Designing a minibinder for a ParB/Sulfiredoxin domain protein from Snodgrassella alvi

This site on the Snodgrassella alvi ParB/Sulfiredoxin domain-containing protein posed a mixed chemical problem: a tryptophan sat among lysines and arginines on a helix, beside a partly polar loop. Burying an aromatic ring in such surroundings means also dealing with charged groups that are costly to strip of water.

The target sequence: MNLYQYAPNGLTWIDPWGLTTEKLNPNEILVNPKDVNFSQKTINSAFDTPEGKRNIQSVVNDVRKGNVRVTDFPAIRVVDVKGQLVVRDGNSRLAIARNAKAKQIKIVIETNINELKDFKRRLWRNNMPNTGTSKVPTCK

The starting 75-residue binder: QPPRPLTRRERRRLRRALRARRRALARAGRPFKILDAVEAFLREELGWTNEEQIEDQADEILERYGDELLAGLNQ

All structures and binding effects here were computed, not measured, and may be mistaken. Each mutant was built on the best design so far and compared with it, and every substitution was in the binder.

Asp59Arg + Leu70Pro was predicted to be strongly deleterious, and no reliable complex emerged. Asp59, in helix 3, had formed a salt bridge with target Arg121, while Leu70, further along, had rested on target Trp124, Asn127, Met128 and Pro129. Charge repulsion and a proline-distorted helix were both plausible causes.

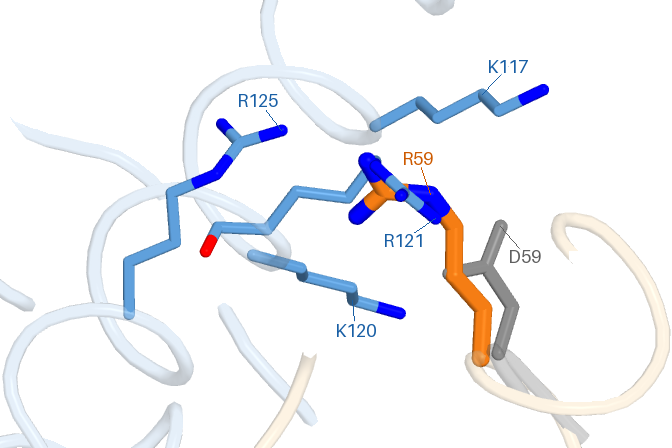
Asp59Arg overlaid on the earlier pose near target Lys117, Lys120, Arg121 and Arg125, with the old side chain gray, the new one orange and target residues blue. Each close-up shows one of several predicted models, with close polar atoms joined by dashes; some don't hold up in repeat predictions, and the text doesn't count them.

Leu35Tyr, in helix 2, was predicted to be deleterious. Leucine had nestled against target Arg121, Trp124 and Arg125, whose ring and aliphatic stems offered nonpolar surface. The larger tyrosine may have fitted less well, though its placement was uncertain.

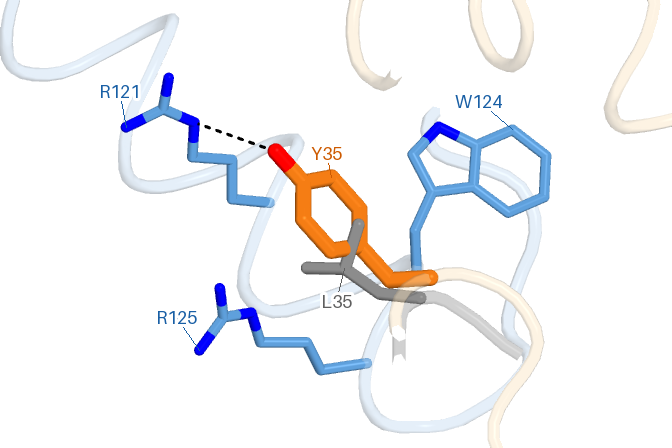
Leu35Tyr beside target Arg121, Trp124 and Arg125.

For Leu62Arg, the predicted effect was severely deleterious. This helix 3 leucine had covered part of target Trp124. No dependable pose remained, perhaps because a hydrophobic contact had become a positive charge in an already basic neighborhood.

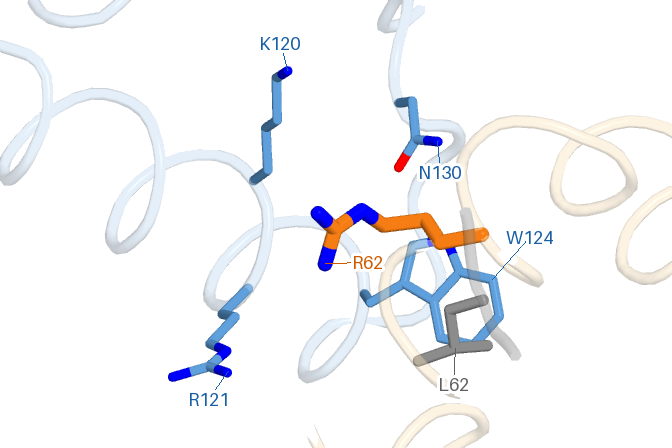
Leu62Arg with target Lys120, Arg121, Trp124 and Asn130.

Ile34Thr + Asp59Glu was predicted to be deleterious, leaving the binding mode unresolved. Ile34, in helix 2, had touched target Trp124 and hydrogen-bonded through its backbone to target Asn127. Threonine offered less nonpolar surface, while glutamate kept the charge facing target Arg121 but lengthened its reach. Either could have been responsible.

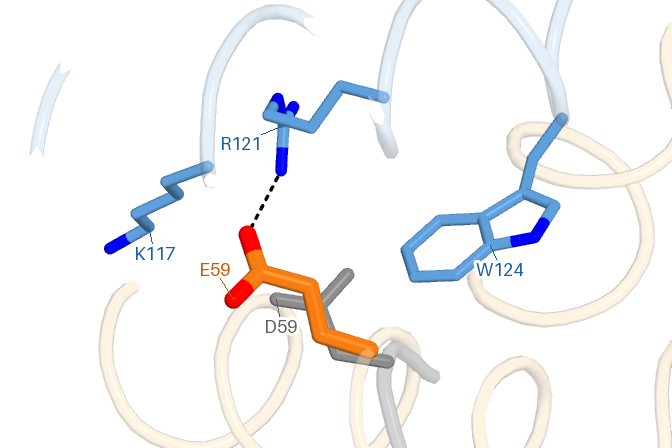
Asp59Glu near target Lys117, Arg121 and Trp124.

Leu70Asp was predicted to be highly deleterious. The model could not place this binder convincingly. Despite the site's positive charge, leucine's partners here had been uncharged, including target Met128 and Pro129, which would probably do little to compensate a buried carboxylate.

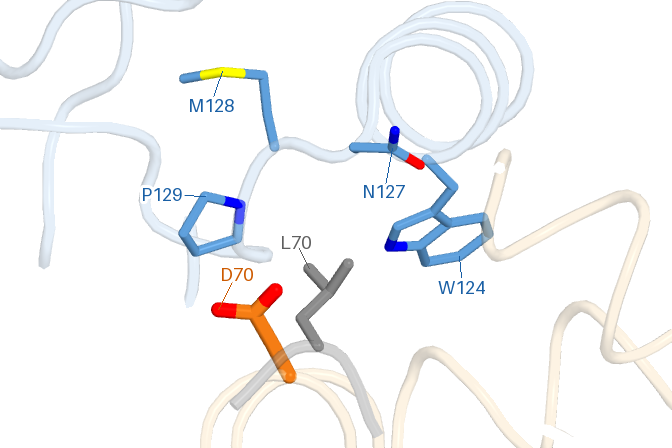
Leu70Asp against target Trp124, Asn127, Met128 and Pro129.

A strongly deleterious effect was predicted for Glu63Lys. Glu63, in helix 3, had formed salt bridges with target Lys82 and Lys120. Reversing its charge presumably turned attraction into repulsion, and no credible pose was found.

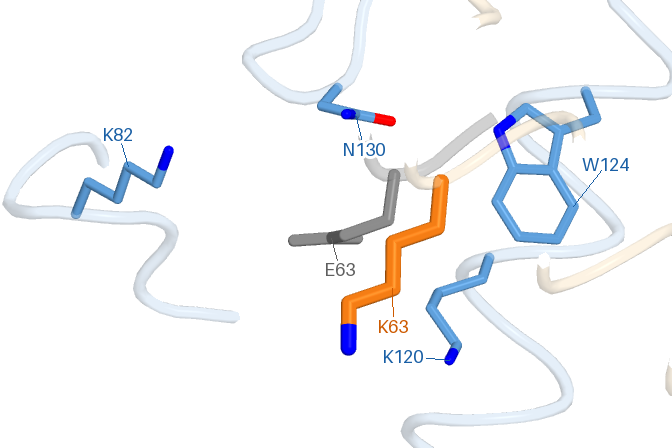
Glu63Lys near target Lys82, Lys120, Trp124 and Asn130.

Glu39Arg + Leu70Tyr was predicted to be severely deleterious, without a trustworthy complex. Glu39, in helix 2, had paired with target Arg121, so arginine would have faced a like charge. Tyrosine also added bulk against the target loop, and the effects could not be separated.

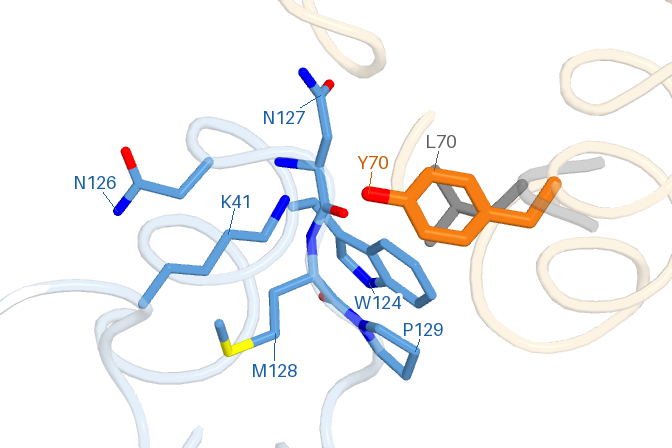
Leu70Tyr overlaid on the earlier pose, with target Lys41, Trp124, Asn126, Asn127, Met128 and Pro129.

Phe32Trp + Leu35Val was predicted to be deleterious, and its docking was uncertain. Phe32, in a loop, had used its backbone to hydrogen-bond to target Asn127. A larger ring might have disturbed that loop, or valine might have been too short to cover target Trp124.

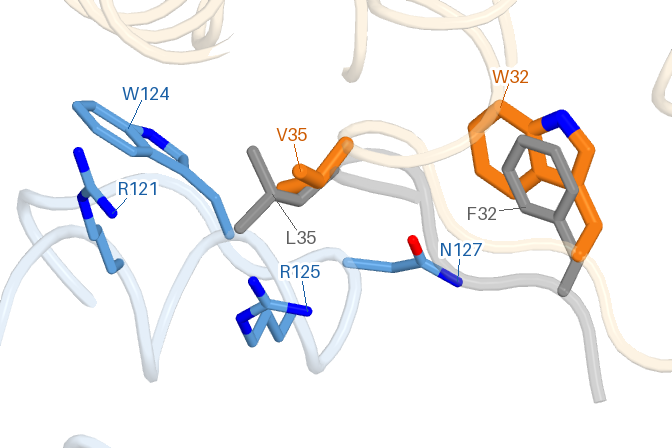
Leu35Val and Phe32Trp with target Arg121, Trp124, Arg125 and Asn127.

The prediction for Asp67Phe + Leu70His was strongly deleterious. Asp67, in helix 3, had only grazed target Trp124 and Pro129. With no reliable structure, I could only suspect crowding by phenylalanine or a poor match between polar histidine and leucine's former patch.

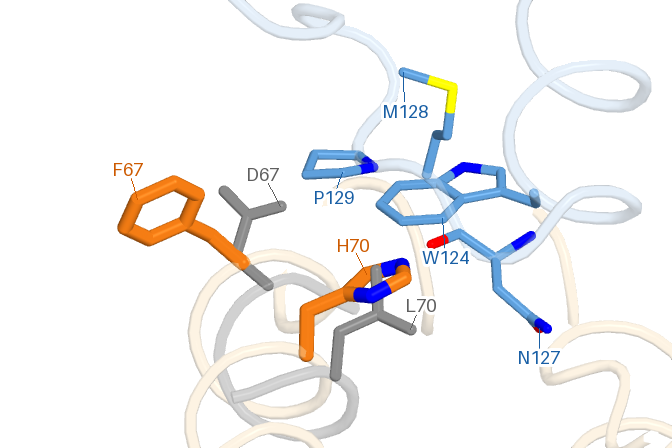
Leu70His and Asp67Phe beside target Trp124, Asn127, Met128 and Pro129.

Leu35Ile was predicted to be beneficial and became the best design so far. Isoleucine touched the same target residues, Arg121, Trp124 and Arg125, but helix 3 changed its contacts. Binder Asp59 reached target Trp124, and the backbones of binder Leu62 and Glu63 hydrogen-bonded to target Asn130. Meanwhile, Glu63 lost target Lys82, and binder Leu70 left the tryptophan. Moving the side chain's branch nearer the backbone apparently let the binder seat differently.

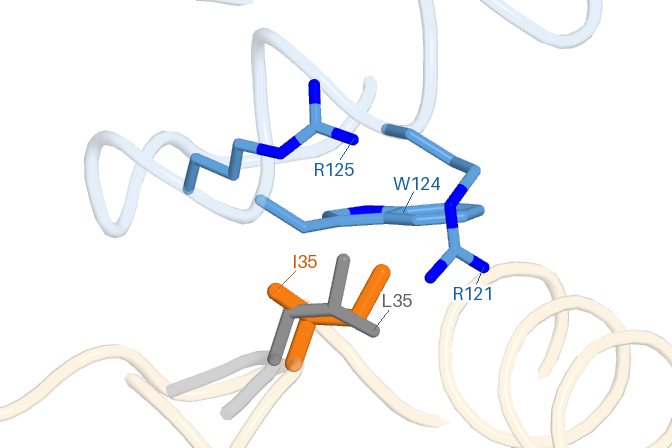
Leu35Ile against target Arg121, Trp124 and Arg125.

Asp67Asn was predicted to be deleterious. In the Ile35 design, Asp67 had lain against target Pro129 and Asn130 and hydrogen-bonded to the latter's backbone. Asparagine kept only the proline contact. Binder Leu70 returned to target Trp124, but Asp59 left it, and the backbone bonds from binder Leu62 and Glu63 to target Asn130 vanished. The carboxylate, a stronger acceptor than an amide, seemed to anchor this arrangement.

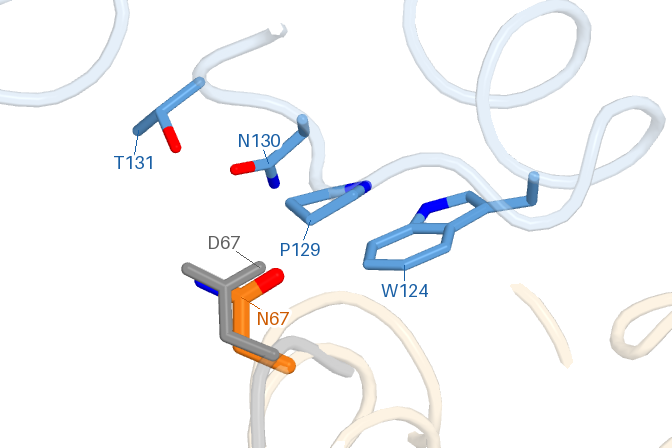
Asp67Asn with target Trp124, Pro129, Asn130 and Thr131.

For Lys33His + Ile35Leu, the effect was predicted to be deleterious. Loop residue Lys33 had merely brushed the target, whereas histidine leaned on target Arg125 and hydrogen-bonded to its backbone. Binder Asp36 and Glu55 also gained polar contacts with target Arg125 and Arg121, respectively. However, the helix 3 contacts that had arrived with Ile35 disappeared, suggesting that the return to leucine outweighed these gains.

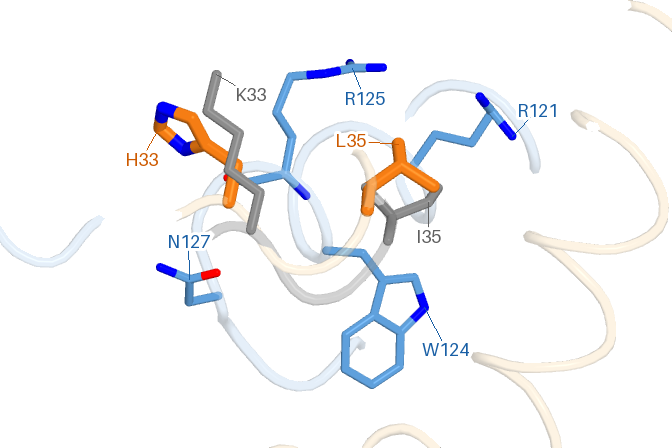
Ile35Leu and Lys33His near target Arg121, Trp124, Arg125 and Asn127.

Ile34Leu + Gly66Ala was predicted to be beneficial, and both substitutions were carried forward. Leu34 kept the bond to target Asn127 and traded packing on target Trp124 for a backbone-to-backbone hydrogen bond with it. Binder Lys33 settled onto target Arg125. Where Gly66 had made no steady contact, alanine lightly touched target Trp124 and Asn130, and it may also have stabilized helix 3. Neither substitution was tested alone.

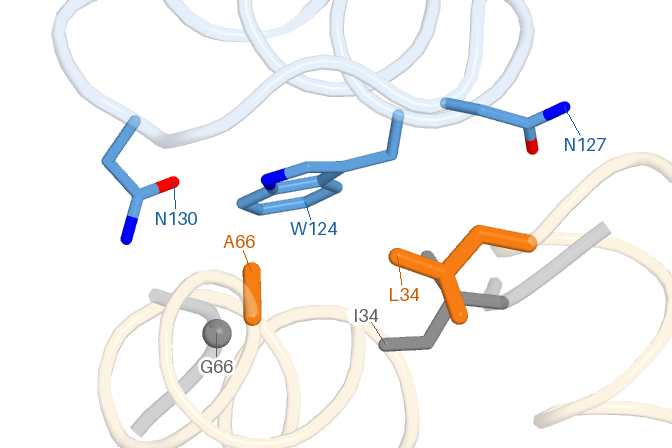
Ile34Leu and Gly66Ala with target Trp124, Asn127 and Asn130.

Lys33His + Asp36Ser was predicted to be beneficial, giving a new best design so far. Histidine preserved lysine's packing on target Arg125 and added a hydrogen bond to its backbone, now with Ile35 in place. Removing a positive charge beside an arginine may have helped too. Neither Asp36 nor Ser36 steadily touched the target, but the gain still belonged to the pair.

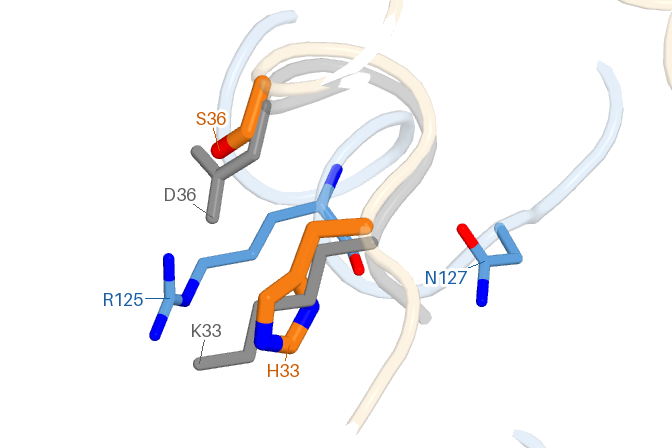
Lys33His and Asp36Ser near target Arg125 and Asn127.

Ile35Thr + Glu39Arg was predicted to be highly deleterious, and no convincing pose survived. Both positions had contacted target Arg121, one by packing and the other through a salt bridge. Threonine kept isoleucine's branching but lost nonpolar bulk, while arginine again reversed the charge, so both were suspect.

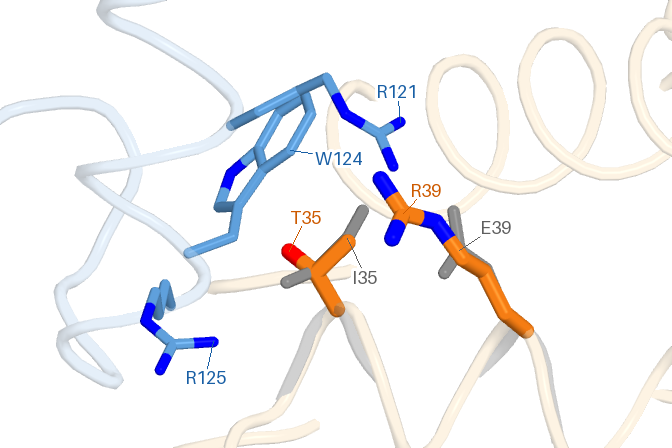
Ile35Thr and Glu39Arg overlaid on the earlier pose, with target Arg121, Trp124 and Arg125.

A deleterious effect was predicted for Ile35Tyr + Asn50Ser. Tyrosine retained isoleucine's packing partners and added hydrogen bonds to target Arg121 and, backbone to backbone, Trp124. Yet binder Glu39 lost its salt bridge, and binder Glu63 stopped packing on target Lys120 and Trp124. The ring may have displaced useful contacts, consistent with the earlier Leu35Tyr result. Loop position 50 made no lasting target contact in either form.

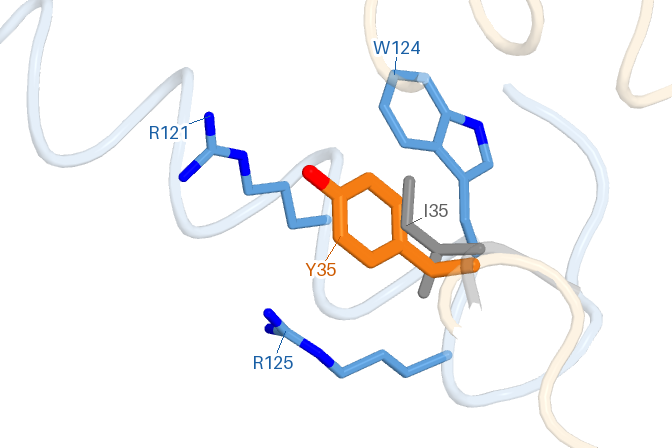
Ile35Tyr against target Arg121, Trp124 and Arg125.

Leu34Tyr + Leu62Val was predicted to be strongly deleterious, with no reliable placement. Both leucines had engaged target Trp124, and their backbones had bonded to target Asn127 and Asn130, respectively. Tyrosine may have crowded one side, or the shorter, less helix-friendly valine may have loosened the other.

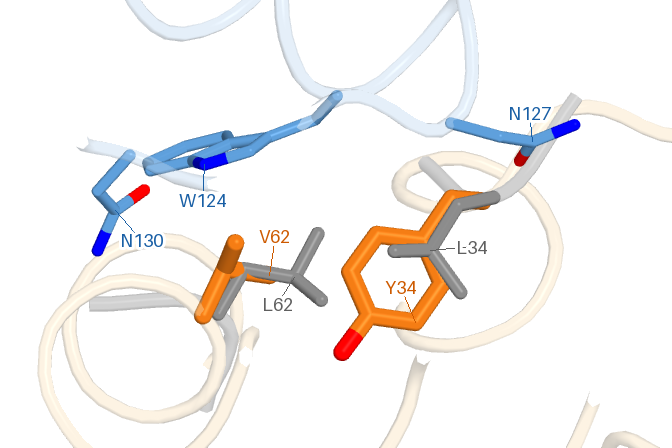
Leu34Tyr and Leu62Val with target Trp124, Asn127 and Asn130.

Ala66Ser was predicted to be deleterious. Serine turned alanine's light touch on target Asn130 into a hydrogen bond, so the contacts did not explain the loss. Desolvating the hydroxyl or weakening the helix may have cost more than the bond returned.

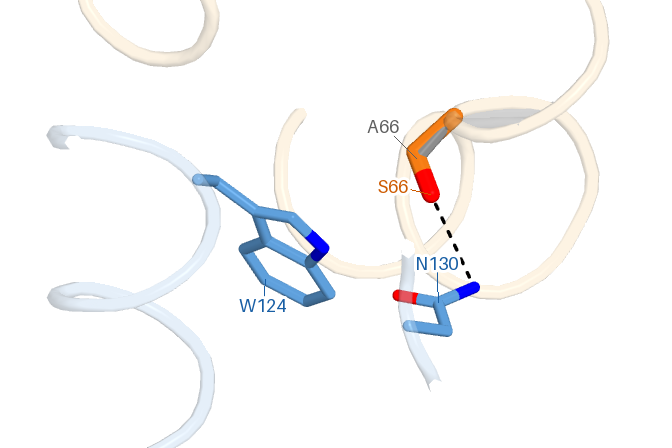
Ala66Ser beside target Trp124 and Asn130.

The best design overall carried Lys33His + Ile34Leu + Leu35Ile + Asp36Ser + Gly66Ala. It was predicted to be a large improvement on the start, with a confidently modelled interface.

Its sequence: QPPRPLTRRERRRLRRALRARRRALARAGRPFHLISAVEAFLREELGWTNEEQIEDQADEILERYADELLAGLNQ

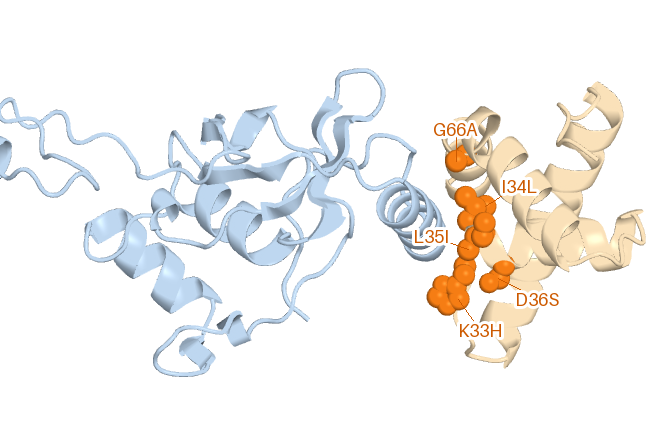
The final complex, with the target pale blue, the binder pale orange and side chains that differ from the start as orange spheres.

Taken together, the predictions favored aliphatic side chains around target Trp124, flanked by acids. On the binder, that meant isoleucine at 35, leucine at 62 against the ring, and leucine at 70 against target Asn127, Met128 and Pro129. Binder Glu39 and Asp59 paired with target Arg121, Glu63 paired with target Lys120, and Asp67 held the backbone of target Asn130. At the edge, binder Phe32, His33 and Leu34 supplied hydrogen bonds involving backbone atoms along target Trp124, Arg125 and Asn127, while alanine was preferred to serine at 66.

The predictions argued against positive charges in place of those acids, charged replacements for Leu62 or Leu70, an amide at 67 and tyrosine at 35. An extra hydrogen bond was not enough on its own, particularly when established contacts elsewhere were lost.